Side-chain substitutions in a minibinder against a Mycoplasmoides methyltransferase

The starting design was an 80-residue minibinder that laid its second and third helices against the putative tRNA (cytidine(34)-2'-O)-methyltransferase of Mycoplasmoides.

Starting design: SFLSMEEMADLLNEGAEADAGSNVDFNDADVDMLVKFLSLLGDADQPALKLQQMWRILRRAKKRGKELTAEMAYDFFKSQ

Target: MYKSVINIVLFCPEIPNNTGNIVRSCTAFKANLHLIKPYGFFLNDKRMVRAGLNCWDKIQLFEHKSWEHFLQATTENKTIWLLTKSGDKTPDQICMTNKLPNELYFVFGQETKGLPKTIMDNFKQNQIRIPIWNSVRSINLANAVVCILYEYSKQNQYSNLDKQCA

In silico complex, binder last:
Amino acid sequence: MYKSVINIVLFCPEIPNNTGNIVRSCTAFKANLHLIKPYGFFLNDKRMVRAGLNCWDKIQLFEHKSWEHFLQATTENKTIWLLTKSGDKTPDQICMTNKLPNELYFVFGQETKGLPKTIMDNFKQNQIRIPIWNSVRSINLANAVVCILYEYSKQNQYSNLDKQCA
Amino acid sequence: SFLSMEEMADLLNEGAEADAGSNVDFNDADVDMLVKFLSLLGDADQPALKLQQMWRILRRAKKRGKELTAEMAYDFFKSQ
């Protein structure tokens, strides 16, 4: 099992295919994945199980019964960034080269609702937005996660990843 | 041939080095079995951890030409 500084957090995810694809992406980039209940699907949803095929036994996956449980159950030495539409920084404008014991967390909201205002209000200085053309309202959650995973990996010189096929 | 309860315990407790260089292909039957396993678990505590553990056992079983059913997997985890 891999150890990682980077943690992807899905707040109350709604769409099983997105979560399954994110399991695959987090596994590929050696990132930890945190799921905050409630989900809009059951873990036995065949679409989700199939989307994460070959990654379920490798992923570092953590479930939390609530946002508060997530905050309590994870290290106090953590930096949290929220992915929001109104974030005033782009991913390249923040430092992602944190080293243990400081852990890095990227929190993504629900597909239909984003993040609750109460959570956003507690992290006003730590919000980022993936820049996209304004004629498009959003990109798919799984694709947004990959953007963050790649930027993290790039800023860390792709350490722990293979630049050549085996 | 089918895994015994003792074999499942042994496979679950193997170290990560047992999976080194291993790429076992999972198929739709494997997905169906694990979907049924999760359905049998219902509202069990930490279902994602149990799913991960079952994928690990299944990968190691397939390397050895051994089989298991959703019911066998459920009985194993109920006995833990």

Binder helix 2 ran past target Asn44 and Val49, forming salt bridges with Lys46 and Arg50. Helix 3 covered a largely hydrophobic target surface of Leu43, Leu53, Trp56 and Leu61, along with the acidic Asp57 and Glu63. All structures, and all judgments of whether binding rose, fell or held, came from computation rather than measurement.

1. Ala48→Leu raised predicted affinity above that of the starting design. On binder helix 3, alanine had touched target Leu61 and Glu63, with a backbone hydrogen bond to the latter. Leucine preserved these contacts and also reached target Tyr39 and Leu43, probably filling spare hydrophobic space. This variant became the working design.

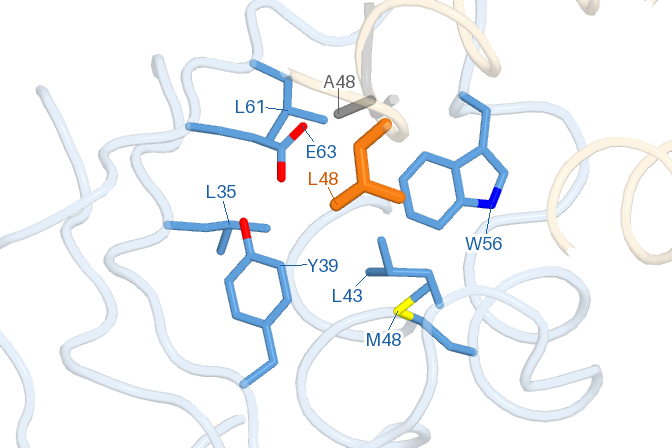
Ala48→Leu, with the old side chain in gray, the new one in orange, and target residues including Tyr39, Leu43, Leu61 and Glu63 in blue. Each close-up shows one of several predicted models, with close polar atoms joined by dashes; only those that persist from model to model count as bonds in the text.

2. With Trp55→Lys, computed binding went down sharply. The tryptophan, on helix 3, had rested against target Leu53, Trp56 and Asp57. The lysine variant could not be placed reliably, so the likely cause, loss of a broad nonpolar face, was inferred from the old contacts alone.

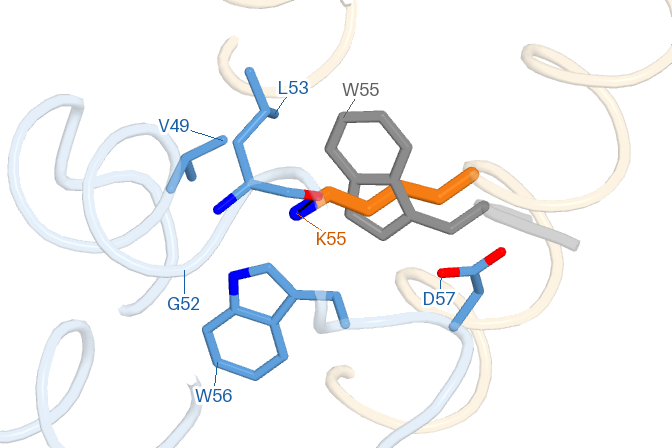
Trp55→Lys beside target Leu53, Trp56 and Asp57.

3. Trp55→Phe gave higher predicted affinity and was retained. Phenylalanine kept the tryptophan's partners and added target Val49, suggesting that the smaller, wholly nonpolar ring sat better in this patch.

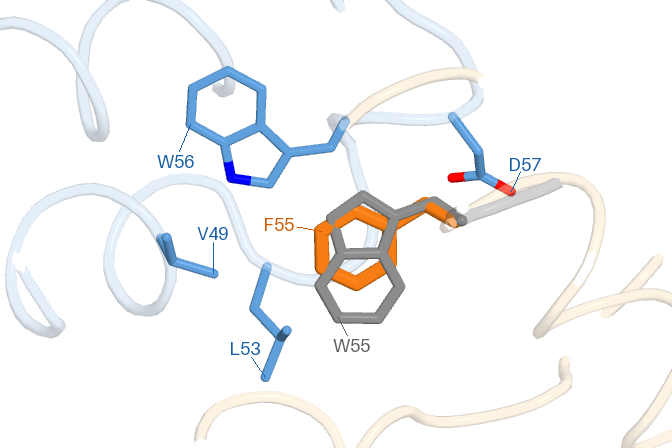
Trp55→Phe with target Val49, Leu53, Trp56 and Asp57.

4. Val35→Arg lowered predicted affinity. On helix 2, valine had lain against target Asn44, Lys46 and Val49. Arginine gained a hydrogen bond to the Asn44 backbone but left Val49, while binder Val31 and Asp32 lost their hold on target Lys46. The long cationic side chain may have displaced that lysine from its salt bridge.

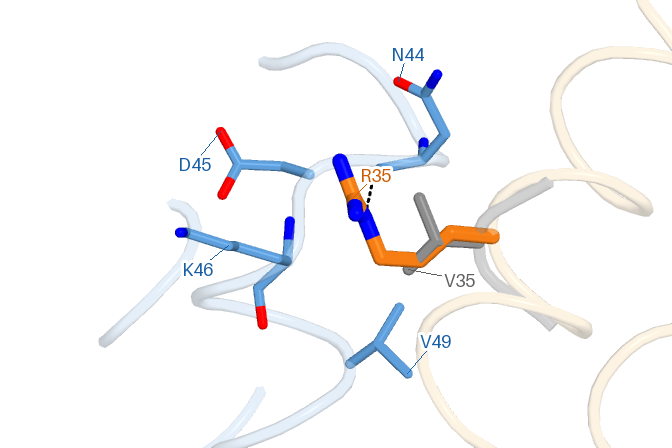
Val35→Arg near target Asn44, Lys46 and Val49.

5. Computed binding went down with Asp28→Trp. The helix 2 aspartate had formed a salt bridge with target Arg50, whereas tryptophan merely leaned on it. The added surface apparently did not compensate for the missing charge pair.

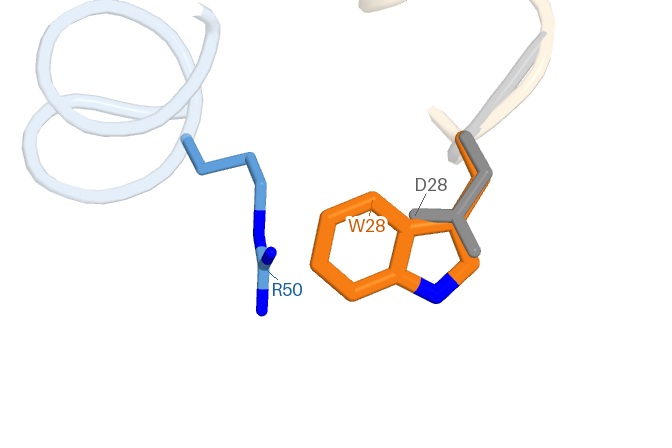
Asp28→Trp beside target Arg50.

6. Leu49→Val raised predicted affinity and entered the working design. This helix 3 position kept its backbone hydrogen bond to target Glu63 and now also nestled against that residue. The shorter, branched side chain may have allowed a closer fit.

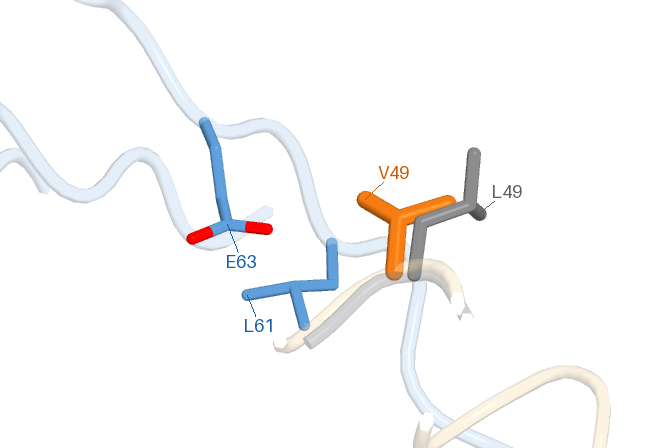
Leu49→Val with target Leu61 and Glu63.

7. After Gln52→Ser, computed binding went up. Glutamine, on helix 3, had touched target Trp56 and hydrogen-bonded to the backbones of Trp56 and Ile59; serine kept only the bond to Trp56. However, binder Phe26 and Arg59 gained contact with target Asp57, and binder Val49 with target Leu61. The smaller residue perhaps let the surrounding interface settle, and it was carried forward.

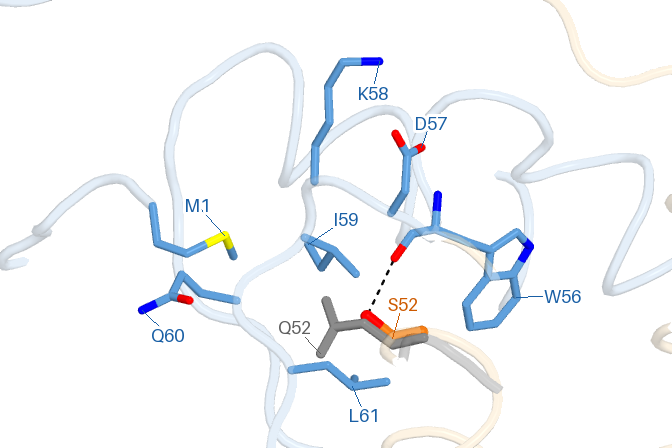
Gln52→Ser among target Trp56, Asp57, Ile59 and Leu61.

8. Pro47→Tyr left predicted affinity about the same. At the start of helix 3, tyrosine exchanged proline's contact with target Leu43 for contacts with Lys37 and Glu63. Binder Gln46 switched partners too, and binder Leu48 lost target Tyr39. Gains and losses seemed to cancel, and proline stayed.

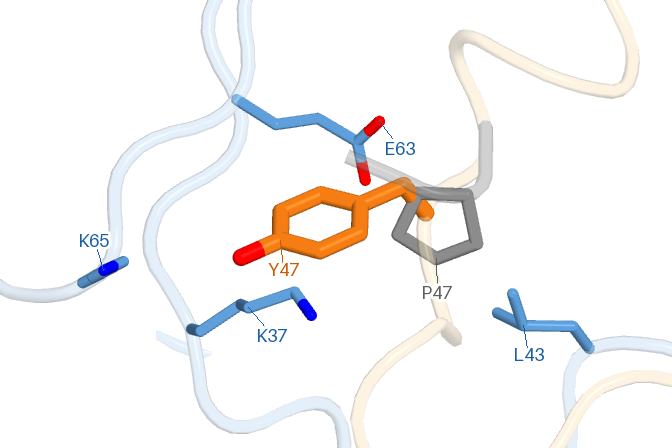
Pro47→Tyr near target Lys37, Leu43 and Glu63.

9. Predicted affinity was lower with Leu38→Lys. Leucine, on helix 2, had touched target Leu43; lysine did likewise, hydrogen-bonded to its backbone and reached Asn44. These added contacts did not explain the decline, though partly burying a charge beside a hydrophobic residue might.

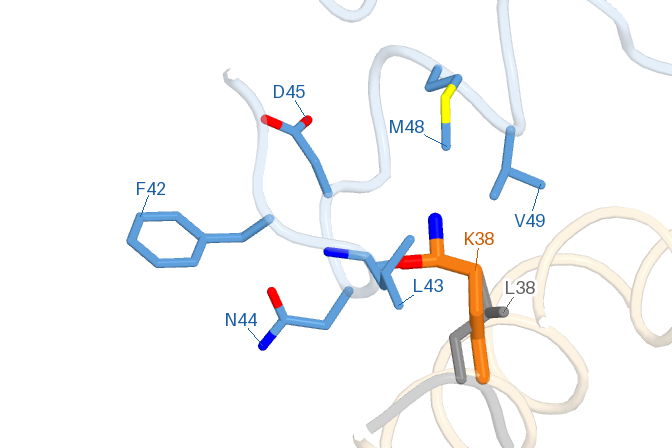
Leu38→Lys with target Leu43, Asn44 and their neighbors.

10. Gln46→Met + Leu48→Phe sent computed binding down. In the loop before helix 3, methionine gave up glutamine's hydrogen bond to the target Glu63 backbone. Phenylalanine reached further than leucine, to target residues including Leu35, Phe41 and Trp56, but binder Phe26 lost its backbone hydrogen bond to target Asn54. The larger ring may have shifted the binder, although neither substitution could be blamed alone.

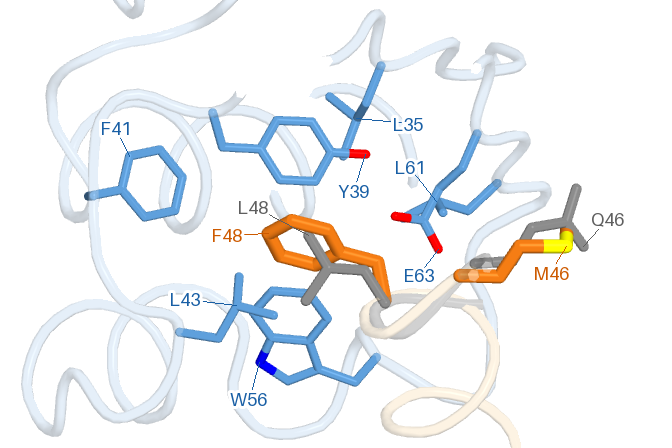
Gln46→Met + Leu48→Phe among target Leu35, Tyr39, Phe41, Trp56 and Glu63.

11. Phe55→Tyr made predicted affinity much lower. The ring kept the same partners and added a hydrogen bond to the backbone of target Val49, so no lost contact explained the fall. Burying a hydroxyl in this hydrophobic patch plausibly cost more than the bond returned.

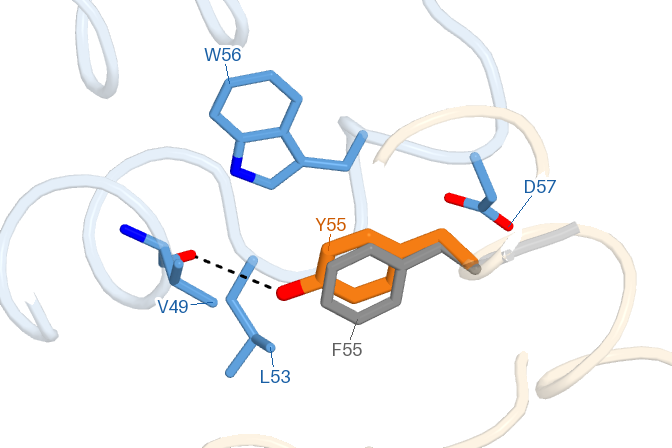
Phe55→Tyr beside target Val49, Leu53, Trp56 and Asp57.

12. Computed binding held roughly steady with Gln46→Tyr, which was not adopted. Tyrosine stayed against target Glu63 without glutamine's hydrogen bond to its backbone. That bond was perhaps dispensable, or else the ring made up for it.

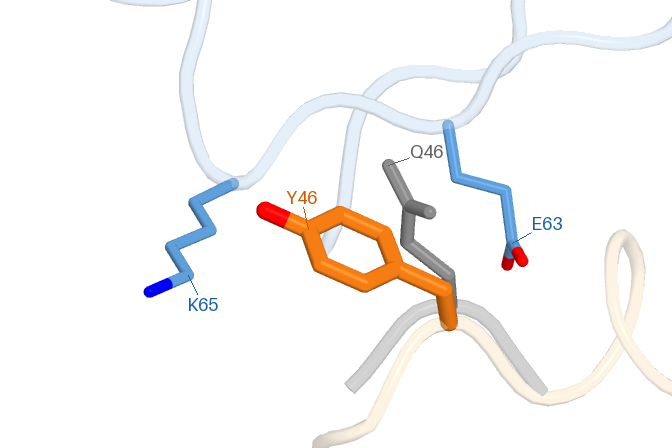
Gln46→Tyr near target Glu63 and Lys65.

13. Leu51→Met + Arg59→Tyr, both on helix 3, made little difference to predicted affinity. Methionine kept leucine's contact with target Trp56 and added target Val49. Tyrosine only grazed target Asp57, giving up arginine's salt bridge but also removing a positive charge near target Lys58. These effects may have offset one another, and neither substitution was kept.

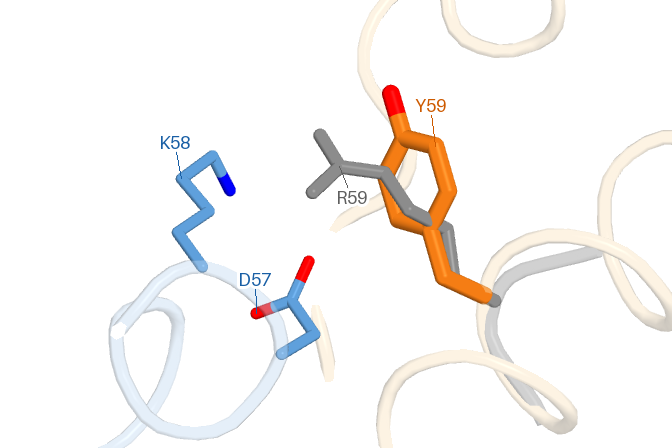
Arg59→Tyr with target Asp57 and Lys58.

14. Val49→Arg in the binder lowered predicted affinity. Valine had fitted against target Leu61, Phe62 and Glu63, with a backbone hydrogen bond to the last. Arginine scarcely met Glu63 despite their opposite charges, suggesting that a compact shape mattered more here than charge.

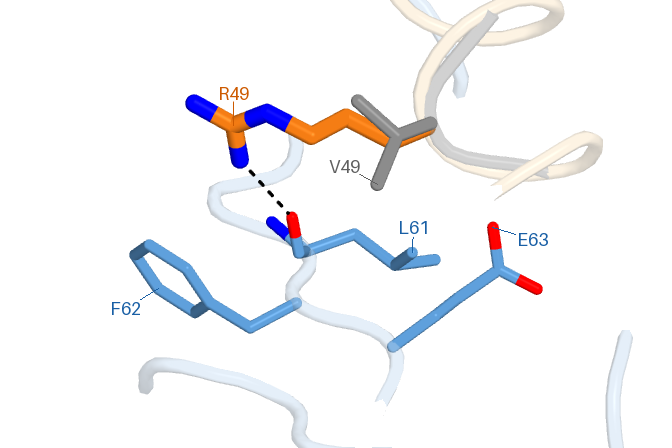
Val49→Arg beside target Leu61, Phe62 and Glu63.

15. With Asp25→Glu + Leu34→Ala, computed binding went up, and both joined the working design. Binder loop residue 25 only brushed target Asn54 before and after. On helix 2, leucine had made no consistent contact, and alanine just skimmed target Val49. Binder Leu38 gained target Asn44 while binder Val35 lost target Val49. These small shifts neither explained the gain nor showed which substitution produced it.

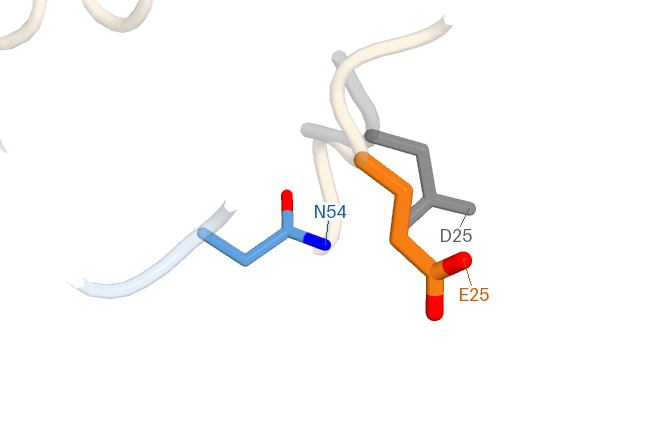
Asp25→Glu near target Asn54.

16. Glu25→His + Phe26→Lys resulted in lower predicted affinity. Binder residue 25 remained marginal. Its loop neighbor, phenylalanine, had covered target Leu53, Asn54 and Asp57 and made a backbone hydrogen bond to Asn54, whereas lysine retained only Leu53. Loss of the ring was the likelier cause, though it was not tested separately.

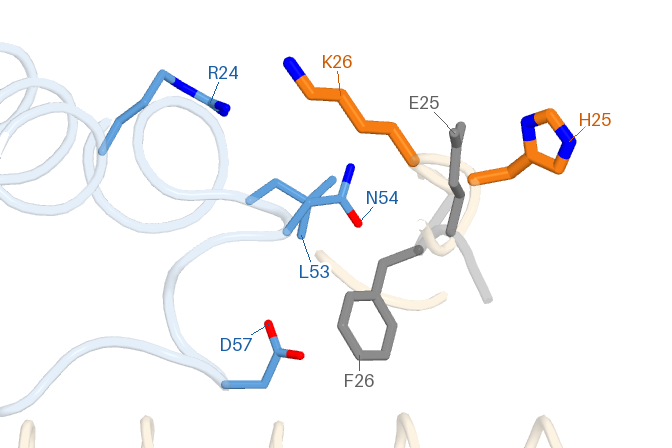
Glu25→His + Phe26→Lys with target Arg24, Leu53, Asn54 and Asp57.

17. Asp32→Asn left computed binding essentially unchanged. The salt bridge from helix 2 to target Lys46 became a hydrogen bond, and binder Arg59 gained a bond to the target Asp57 backbone. A neutral polar partner for the lysine appeared sufficient, but the working design kept aspartate.

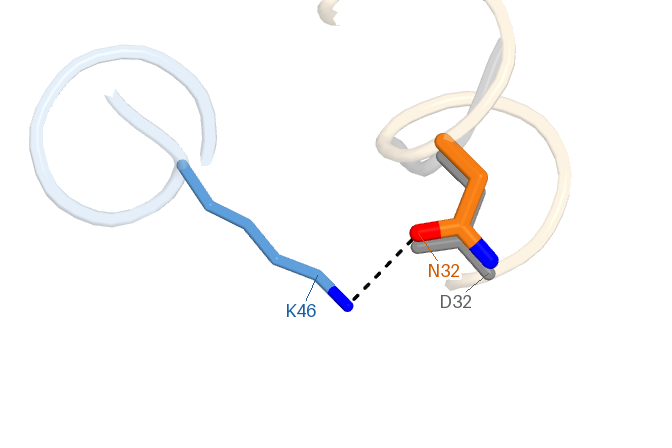
Asp32→Asn beside target Lys46.

The best design overall came from trial 15 and carried Asp25→Glu + Leu34→Ala + Ala48→Leu + Leu49→Val + Gln52→Ser + Trp55→Phe. Its predicted affinity was much higher than that of the starting design, and its interface was modelled with confidence.

Final design: SFLSMEEMADLLNEGAEADAGSNVEFNDADVDMAVKFLSLLGDADQPLVKLSQMFRILRRAKKRGKELTAEMAYDFFKSQ

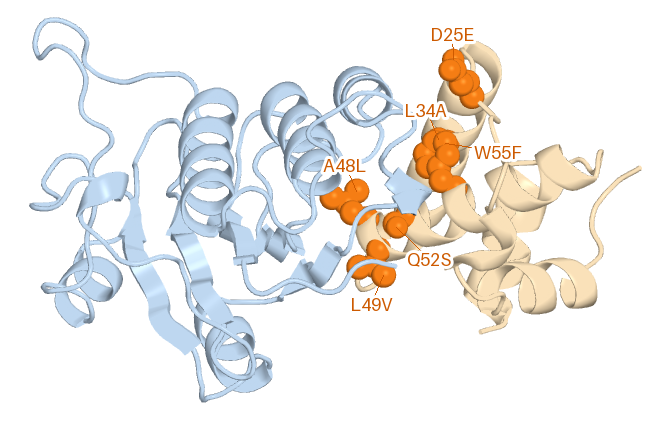
The final complex, with the target in pale blue, the binder in pale orange and the side chains that differ from the start as orange spheres.

Against this target, the predictions favored closely fitted hydrophobic side chains on binder helix 3: leucine at 48 against target Tyr39, Leu43 and Met48, valine at 49 beside target Leu61 and Glu63, and phenylalanine at 55 against target Val49, Leu53 and Trp56. A small serine at 52 supplied a hydrogen bond to the target backbone. Elsewhere on the binder, they favored keeping nonpolar Val35 and Leu38, acidic Asp28 opposite target Arg50, and probably aromatic Phe26. Binder positions 32, 46 and 47 each tolerated a replacement, as did 51 and 59 together. The predictions argued against positive charges at binder positions 35, 38 and 49, and most strongly against lysine or tyrosine at 55.